# Replacements in a minibinder against toxin HigB-2

The target is toxin HigB-2 from Pseudomonadota.

Target sequence: MQYHTSMTYDQPMLTIVETRLFKNLVSDYWSEDERGEFCSWLANNPDSGDVIPGSGSCRKVRWKRQGSGKSGGVRIIYYNRLANGEIWLLTIYAKSAQENIPSHILKAIKEAIDHA

Starting binder sequence: DPFEEVLSFFKGIAKNKKEFKAYAKAKGVEIKNSSDAGDFLLKISKENGIFKKYSPLTVIEGILYYILFYLQ

Predicted starting complex, target first:
């Protein structure tokens, strides 16, 4: 979707869409202000996350939590559905988990999004 | 709430990793990692008509949540 100067930077506007899973988790990590800051940043930097091999192009990006101390930030898994001008936020978690999220389940959720 | 219903189905089968592995083993499936868990959860969801009752997106969100928070 082409945007005019309504974005201060004359950039394409991507719509952030939150999955139910993401909505259930985000308040454990972020205030509304932090969520808004991240979403605005991601909409302007959609390629910043690393592609997760085997996920059908889902990406993982690390984001610093304000006031989180030494534990560092959170990880956000997202899917750029560019044909629809959308960025889908799939999940959020702190770097305390040792297991990788199964990439084929991420691919399945991406495919469910595409066919919805 | 469809998401909570799907999650309740999985929790009714097993409430933790130990119970989940035992349930899978009783069905002839060894769960060695989260990928195996995902495959098995998809299989039992299909076999139990879960995809007929709930949208694919809801089911797969439930699977991912269950893996992340009940099978760690």

All structures and changes in binding described here are computed, not measured.

## Mutant 1: E61->R

The predicted interaction between the target and the E61->R variant suffers badly. In the starting design, E61 on binder helix 4 hydrogen-bonds to the backbone of target R20 and rests against R20 and L21. With arginine, the binder cannot be placed reliably on the target. A likely reason is that a longer, positive side chain cannot accept a hydrogen bond as glutamate does, and would sit beside another positive charge. The starting design remains the baseline.

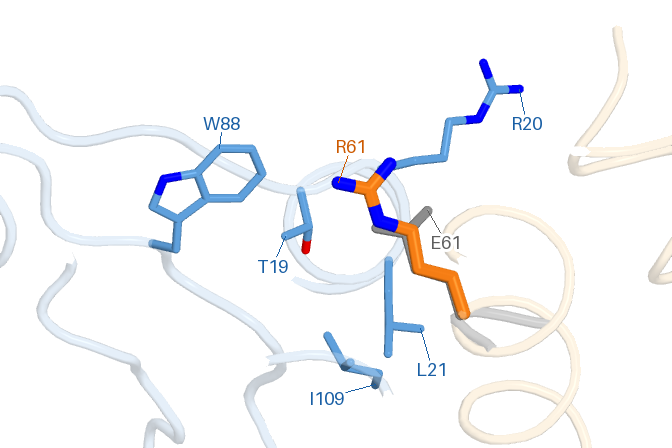
Binder E61->R, with the old side chain in gray, the new one in orange and target residues, including T19, R20 and L21, in blue. Throughout, dashed lines are the polar contacts of just the one model drawn; a bond that most other predictions lack is treated as absent in the text.

## Mutant 2: L68->Q

Let's talk about L68->Q, which is predicted to help binding to the target. On binder helix 4, L68 lies against target I101. Glutamine keeps that contact, reaches target T91 and Q98, and hydrogen-bonds to T91, while its backbone bonds to Q98. Elsewhere, binder E61 gains a hydrogen bond to the backbone of target L21, and binder I63 and I67 lose contact with target I105 and P102, respectively. This partly polar site seems to suit an amide, which can both pack and hydrogen-bond. Q68 enters the baseline.

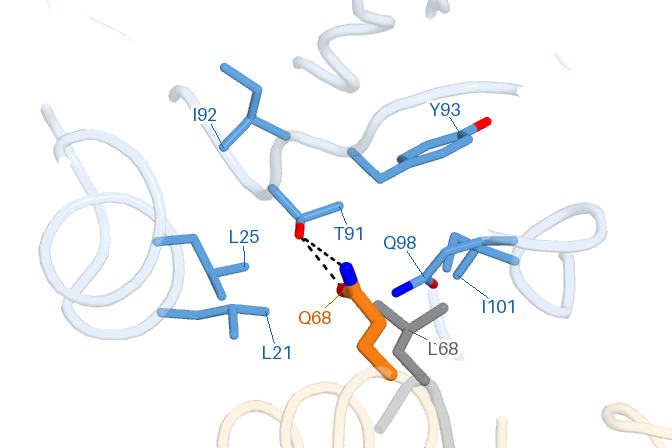
Binder L68->Q with target residues including T91, I92, Q98 and I101.

## Mutant 3: E4->K

For the E4->K variant, the computed binding affinity holds about steady. E4 on binder helix 1 forms a salt bridge with target R20, whereas lysine finds no lasting partner. Since even a charge reversal is tolerated, this ion pair probably contributes little. The baseline keeps E4.

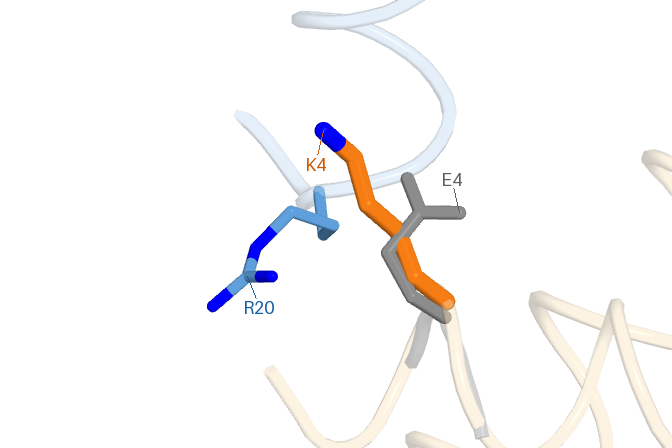
Binder E4->K with target R20.

## Mutant 4: D39->R

Expected effect on affinity, D39->R: beneficial. D39 on binder helix 3 touches target H104 and hydrogen-bonds to it. Arginine also lies against H104, but the hydrogen bond now comes from the binder's backbone. Binder I63 and I67 regain target I105 and P102, while binder Q68 loses its backbone bond to target Q98. The gain may reflect removal of the carboxylate or better packing against the histidine ring, and need not depend on positive charge. R39 is carried forward.

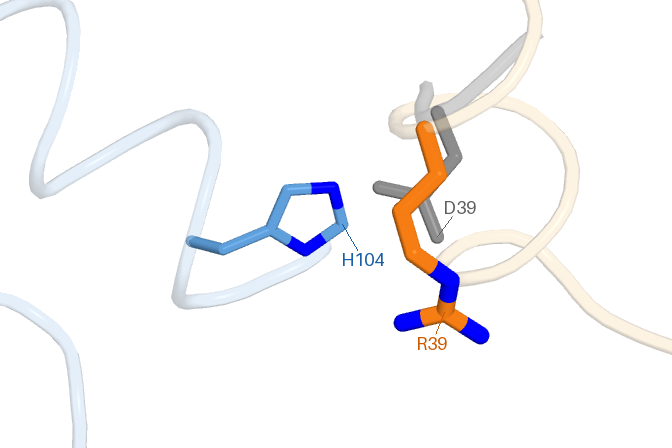
Binder D39->R with target H104.

## Mutant 5: Q72->T

Q72->T in the binder leaves predicted binding essentially as is. Q72, in the loop that ends the binder, touches target Q98 and hydrogen-bonds to it. The shorter threonine only grazes target Q98 and E99. Chain ends are often mobile, which may explain why this hydrogen bond counts for so little. Q72 stays.

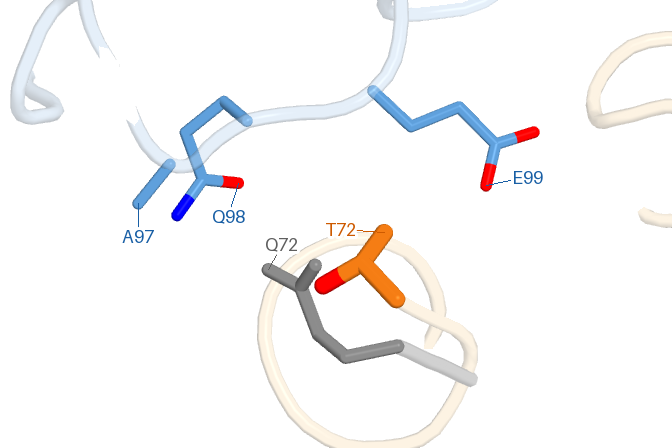
Binder Q72->T with target A97, Q98 and E99.

## Mutant 6: G38->F

G38->F is predicted to make the design bind the target far worse. G38 on binder helix 3 sits just within reach of target H104 and I105. With phenylalanine, no dependable arrangement of the complex emerges. Glycine probably lets this helix approach closely, and an aromatic ring would crowd either the target or the binder's own core. The baseline retains G38.

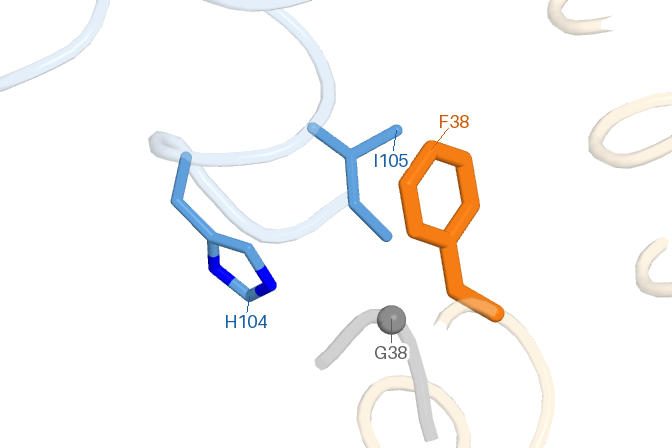
Binder G38->F with target H104 and I105.

## Mutant 7: K17->H

The modelled interaction between the target and the K17->H variant is largely unaffected. K17 on binder helix 2 forms a salt bridge with target E99. Histidine, shorter and mostly uncharged, makes no persistent contact, and binder E61 also stops packing against target R20. The bridge appears dispensable, perhaps because water competes well for both charges. The baseline is unchanged.

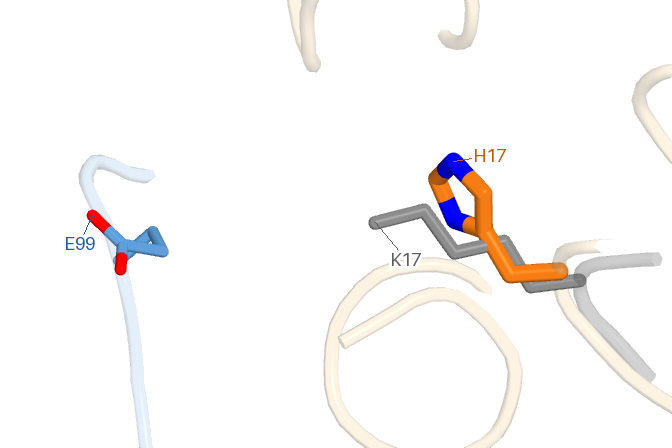
Binder K17->H with target E99.

## Mutant 8: I60->L + F69->K

Consider I60->L + F69->K. The pair is expected to help binding to the target. Both positions are on binder helix 4. Leucine at 60 covers target A108 and I109, as isoleucine does. Lysine at 69 keeps phenylalanine's contact with target L25 and adds a salt bridge to target D28. Elsewhere, binder E4 pairs with target R20, binder L64 reaches target P102 and binder Y65 reaches target N24, while binder E61 loses its packing against R20.

Lysine's hydrocarbon stem and charged tip plausibly suit a leucine beside an aspartate, and L60 may let the helix settle differently. This comparison cannot credit either replacement alone. Both join the baseline.

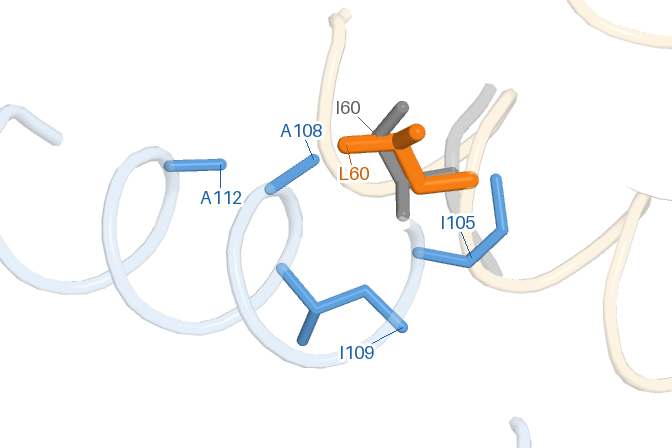
Binder I60->L with target I105, A108, I109 and A112.

## Mutant 9: S34->N

For the S34->N variant, the predicted affinity hardly moves. S34 on binder helix 3 hydrogen-bonds to the backbone of target N100 and touches P102. Asparagine does both, and adds packing and a hydrogen bond from its own backbone to target E99. Either small polar residue seems adequate, though the contacts do not explain why the additions bring nothing. S34 stays.

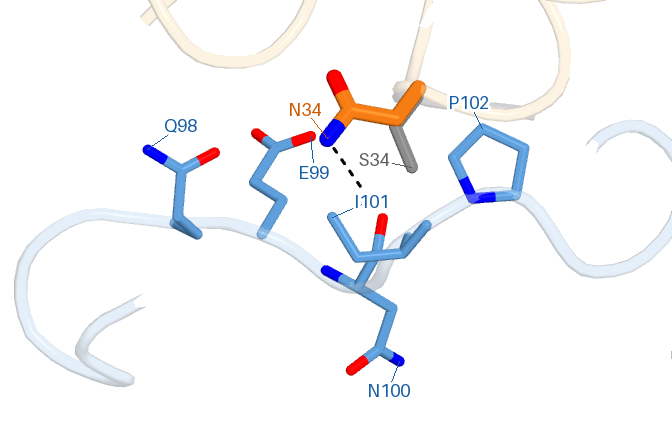
Binder S34->N with target residues including E99, N100 and P102.

## Mutant 10: L42->I + L57->A

Effect on affinity, L42->I + L57->A: little or none expected. Position 42 on binder helix 3 meets target I105 with either isomer. On helix 4, L57 covers target A112 and I113, whereas alanine only brushes A112. Binder E61 trades its hydrogen bond to target T19 for packing against T19 and I109, and binder I63 loses target I105. The contacts of L57 therefore look peripheral, at least in this pairing. Neither replacement is kept.

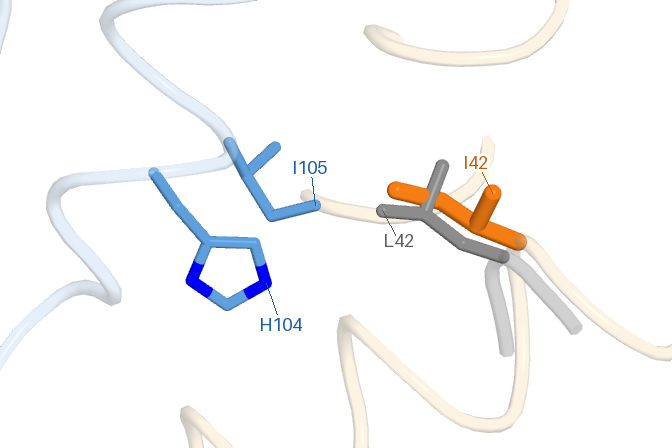
Binder L42->I with target H104 and I105.

## Mutant 11: K69->Y

K69->Y in the binder leaves computed binding about where it is. Lysine's packing against target L25 and salt bridge to D28 give way to glancing contact with both. Binder E61 again touches target T19 without hydrogen-bonding to it. Losing the bridge costs so little that it is a doubtful explanation for the gain in mutant 8. The baseline keeps K69.

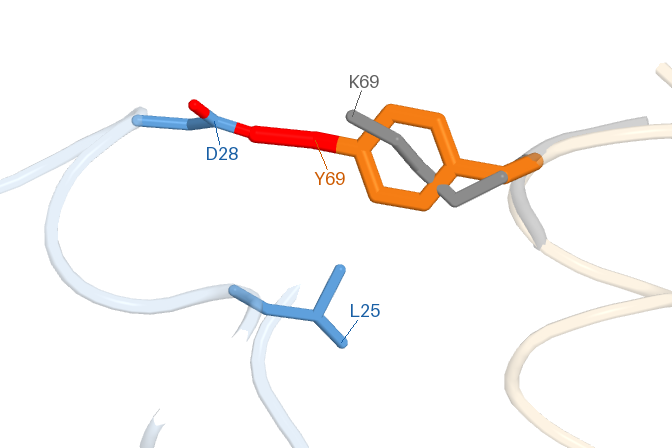
Binder K69->Y with target L25 and D28.

## Mutant 12: E61->R

On the current baseline, the predicted interaction between the target and the E61->R variant suffers severely. Here binder E61 hydrogen-bonds to target T19 and the backbone of R20, and rests against L21. Arginine merely touches T19. Other mutants lose the T19 bond without penalty, so the damage more likely comes from losing the backbone bond and L21 contact, or from the added bulk and positive charge. E61 stays.

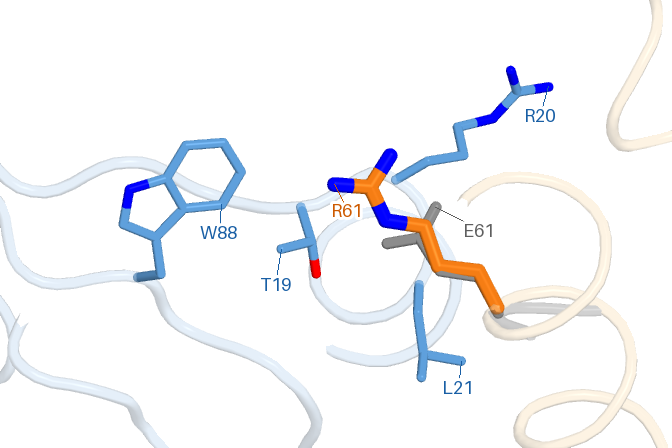
Binder E61->R with target T19, R20, L21 and W88.

## Mutant 13: R39->L + L60->H

The computed interaction between the target and the R39->L + L60->H variant is much the same. Leucine at binder position 39 preserves both the packing and the backbone hydrogen bond with target H104. Histidine at 60 keeps target A108 and I109 and also reaches I105. Unless the replacements offset each other, position 39 needs no positive charge and position 60 accepts a moderately polar ring. Neither is carried forward.

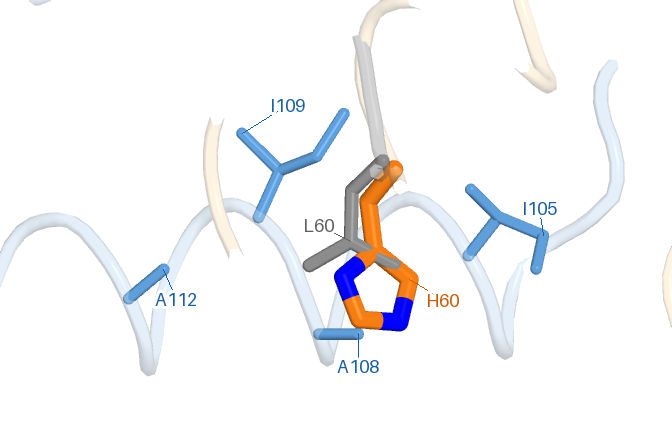
Binder L60->H with target I105, A108, I109 and A112.

## Mutant 14: D1->E + L42->I

Let's talk about D1->E + L42->I, which is not predicted to change binding appreciably. D1, in the binder's opening loop, forms a salt bridge with target R20, but glutamate makes only faint contact. Binder I42 meets target I105 as leucine does. Binder E4 also loses its bridge to R20, and binder I63 loses I105. As in mutant 3, ion pairs with the R20 side chain appear optional. The baseline stands.

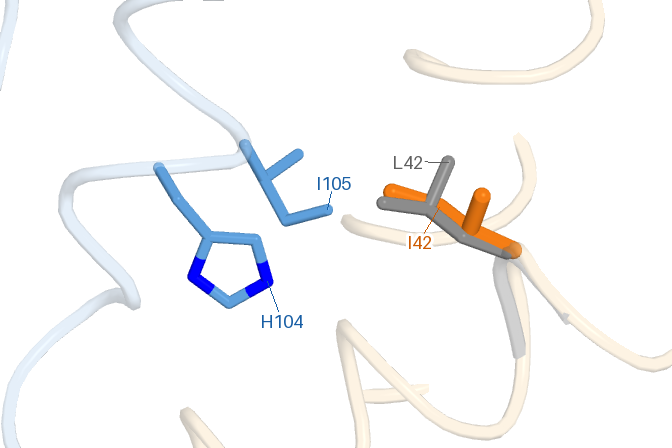
Binder L42->I with target H104 and I105.

## Mutant 15: L64->Y + Y65->W

For the L64->Y + Y65->W variant, the modelled affinity stays roughly level. On binder helix 4, L64 nestles among target L21, I101, P102, I105 and I109. Tyrosine gives up I101 but adds target T91 and L106. Binder Y65 lies against target L21, N24 and L25, and tryptophan keeps the leucines while hydrogen-bonding to N24.

Binder S34 gains a hydrogen bond to target N100, binder Q68 loses target I101, and binder E61 swaps its bond to target T19 for packing. The patch seems to have room for larger rings, with gains and losses perhaps cancelling. L64 and Y65 stay.

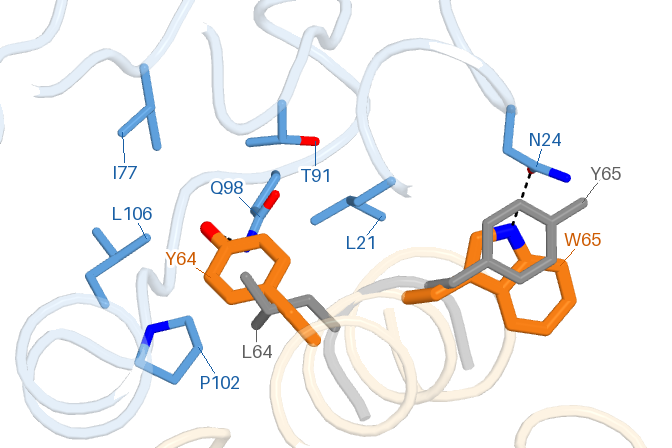
Binder L64->Y + Y65->W with target residues including L21, N24, T91, P102 and L106.

## Mutant 16: I63->V

Effect on affinity, I63->V: essentially none expected. On binder helix 4, valine touches target I105 just as isoleucine does, and binder E61 regains packing against target R20. The smaller branched side chain apparently does the same job. The baseline retains I63.

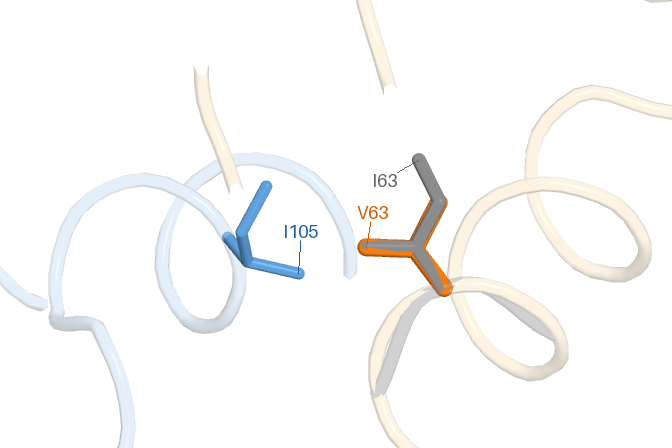
Binder I63->V with target I105.

## Mutant 17: I63->R

I63->R in the binder leaves predicted binding much as it is. Isoleucine's packing against target I105 becomes a marginal contact with I105 and A108. Binder S35 gains contact with target P102 and a hydrogen bond to H104, and binder E61 packs against target T19. Meanwhile, binder S34 and R39 lose their hydrogen bonds to target N100 and H104, respectively, and binder L42 loses I105. Helix 3 may shift enough to absorb the change. The replacement is not kept.

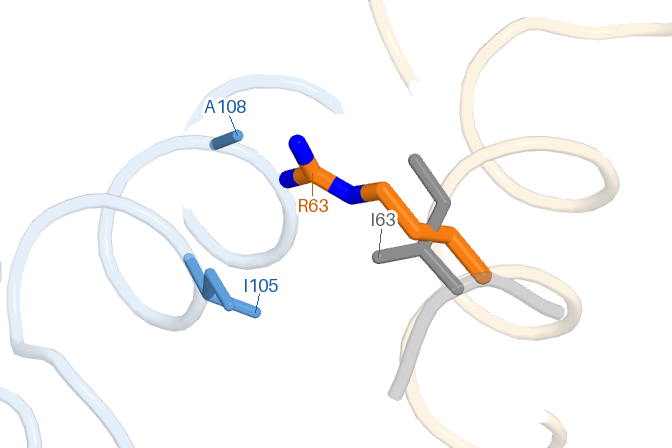
Binder I63->R with target I105 and A108.

## Final design: D39->R + I60->L + L68->Q + F69->K

The best design overall is mutant 8, which carries these four replacements and is predicted to bind far better than the start.

Final binder sequence: DPFEEVLSFFKGIAKNKKEFKAYAKAKGVEIKNSSDAGRFLLKISKENGIFKKYSPLTVLEGILYYIQKYLQ

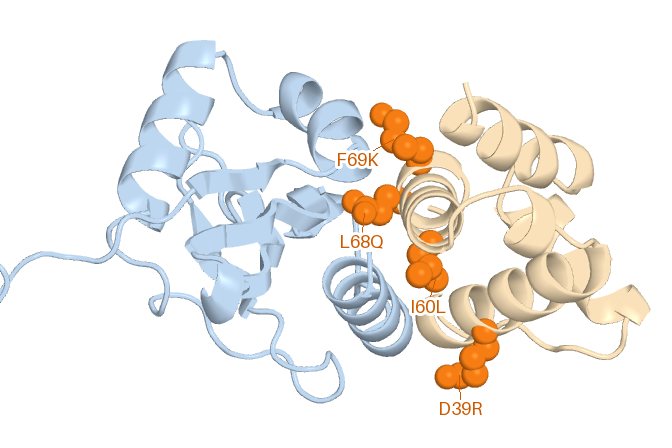
The final complex, with the target in pale blue, the binder in pale orange and side chains that differ from the start as orange spheres.

## What this target wants from a binder

The predictions favor a hydrophobic face on binder helix 4, with L60, L64 and Y65 covering target L21, L25 and the nonpolar residues from I101 to I109. Larger rings are tolerated there without clear benefit. Beside this face, they favor glutamate at 61, bonded to the backbone of target R20, and glutamine at 68, which in the final complex bonds to target T91 and the backbone of I92.

On binder helix 3, they favor glycine at 38 and a side chain at 39 that lies against target H104. Arginine does better there than aspartate, and leucine appears to serve too.

Salt bridges from binder positions 1, 4, 17 and 69 look optional, as does close packing at 57, 63 and 72. The replacements to avoid are arginine at 61 and a bulky ring at 38, both of which sharply weaken predicted binding.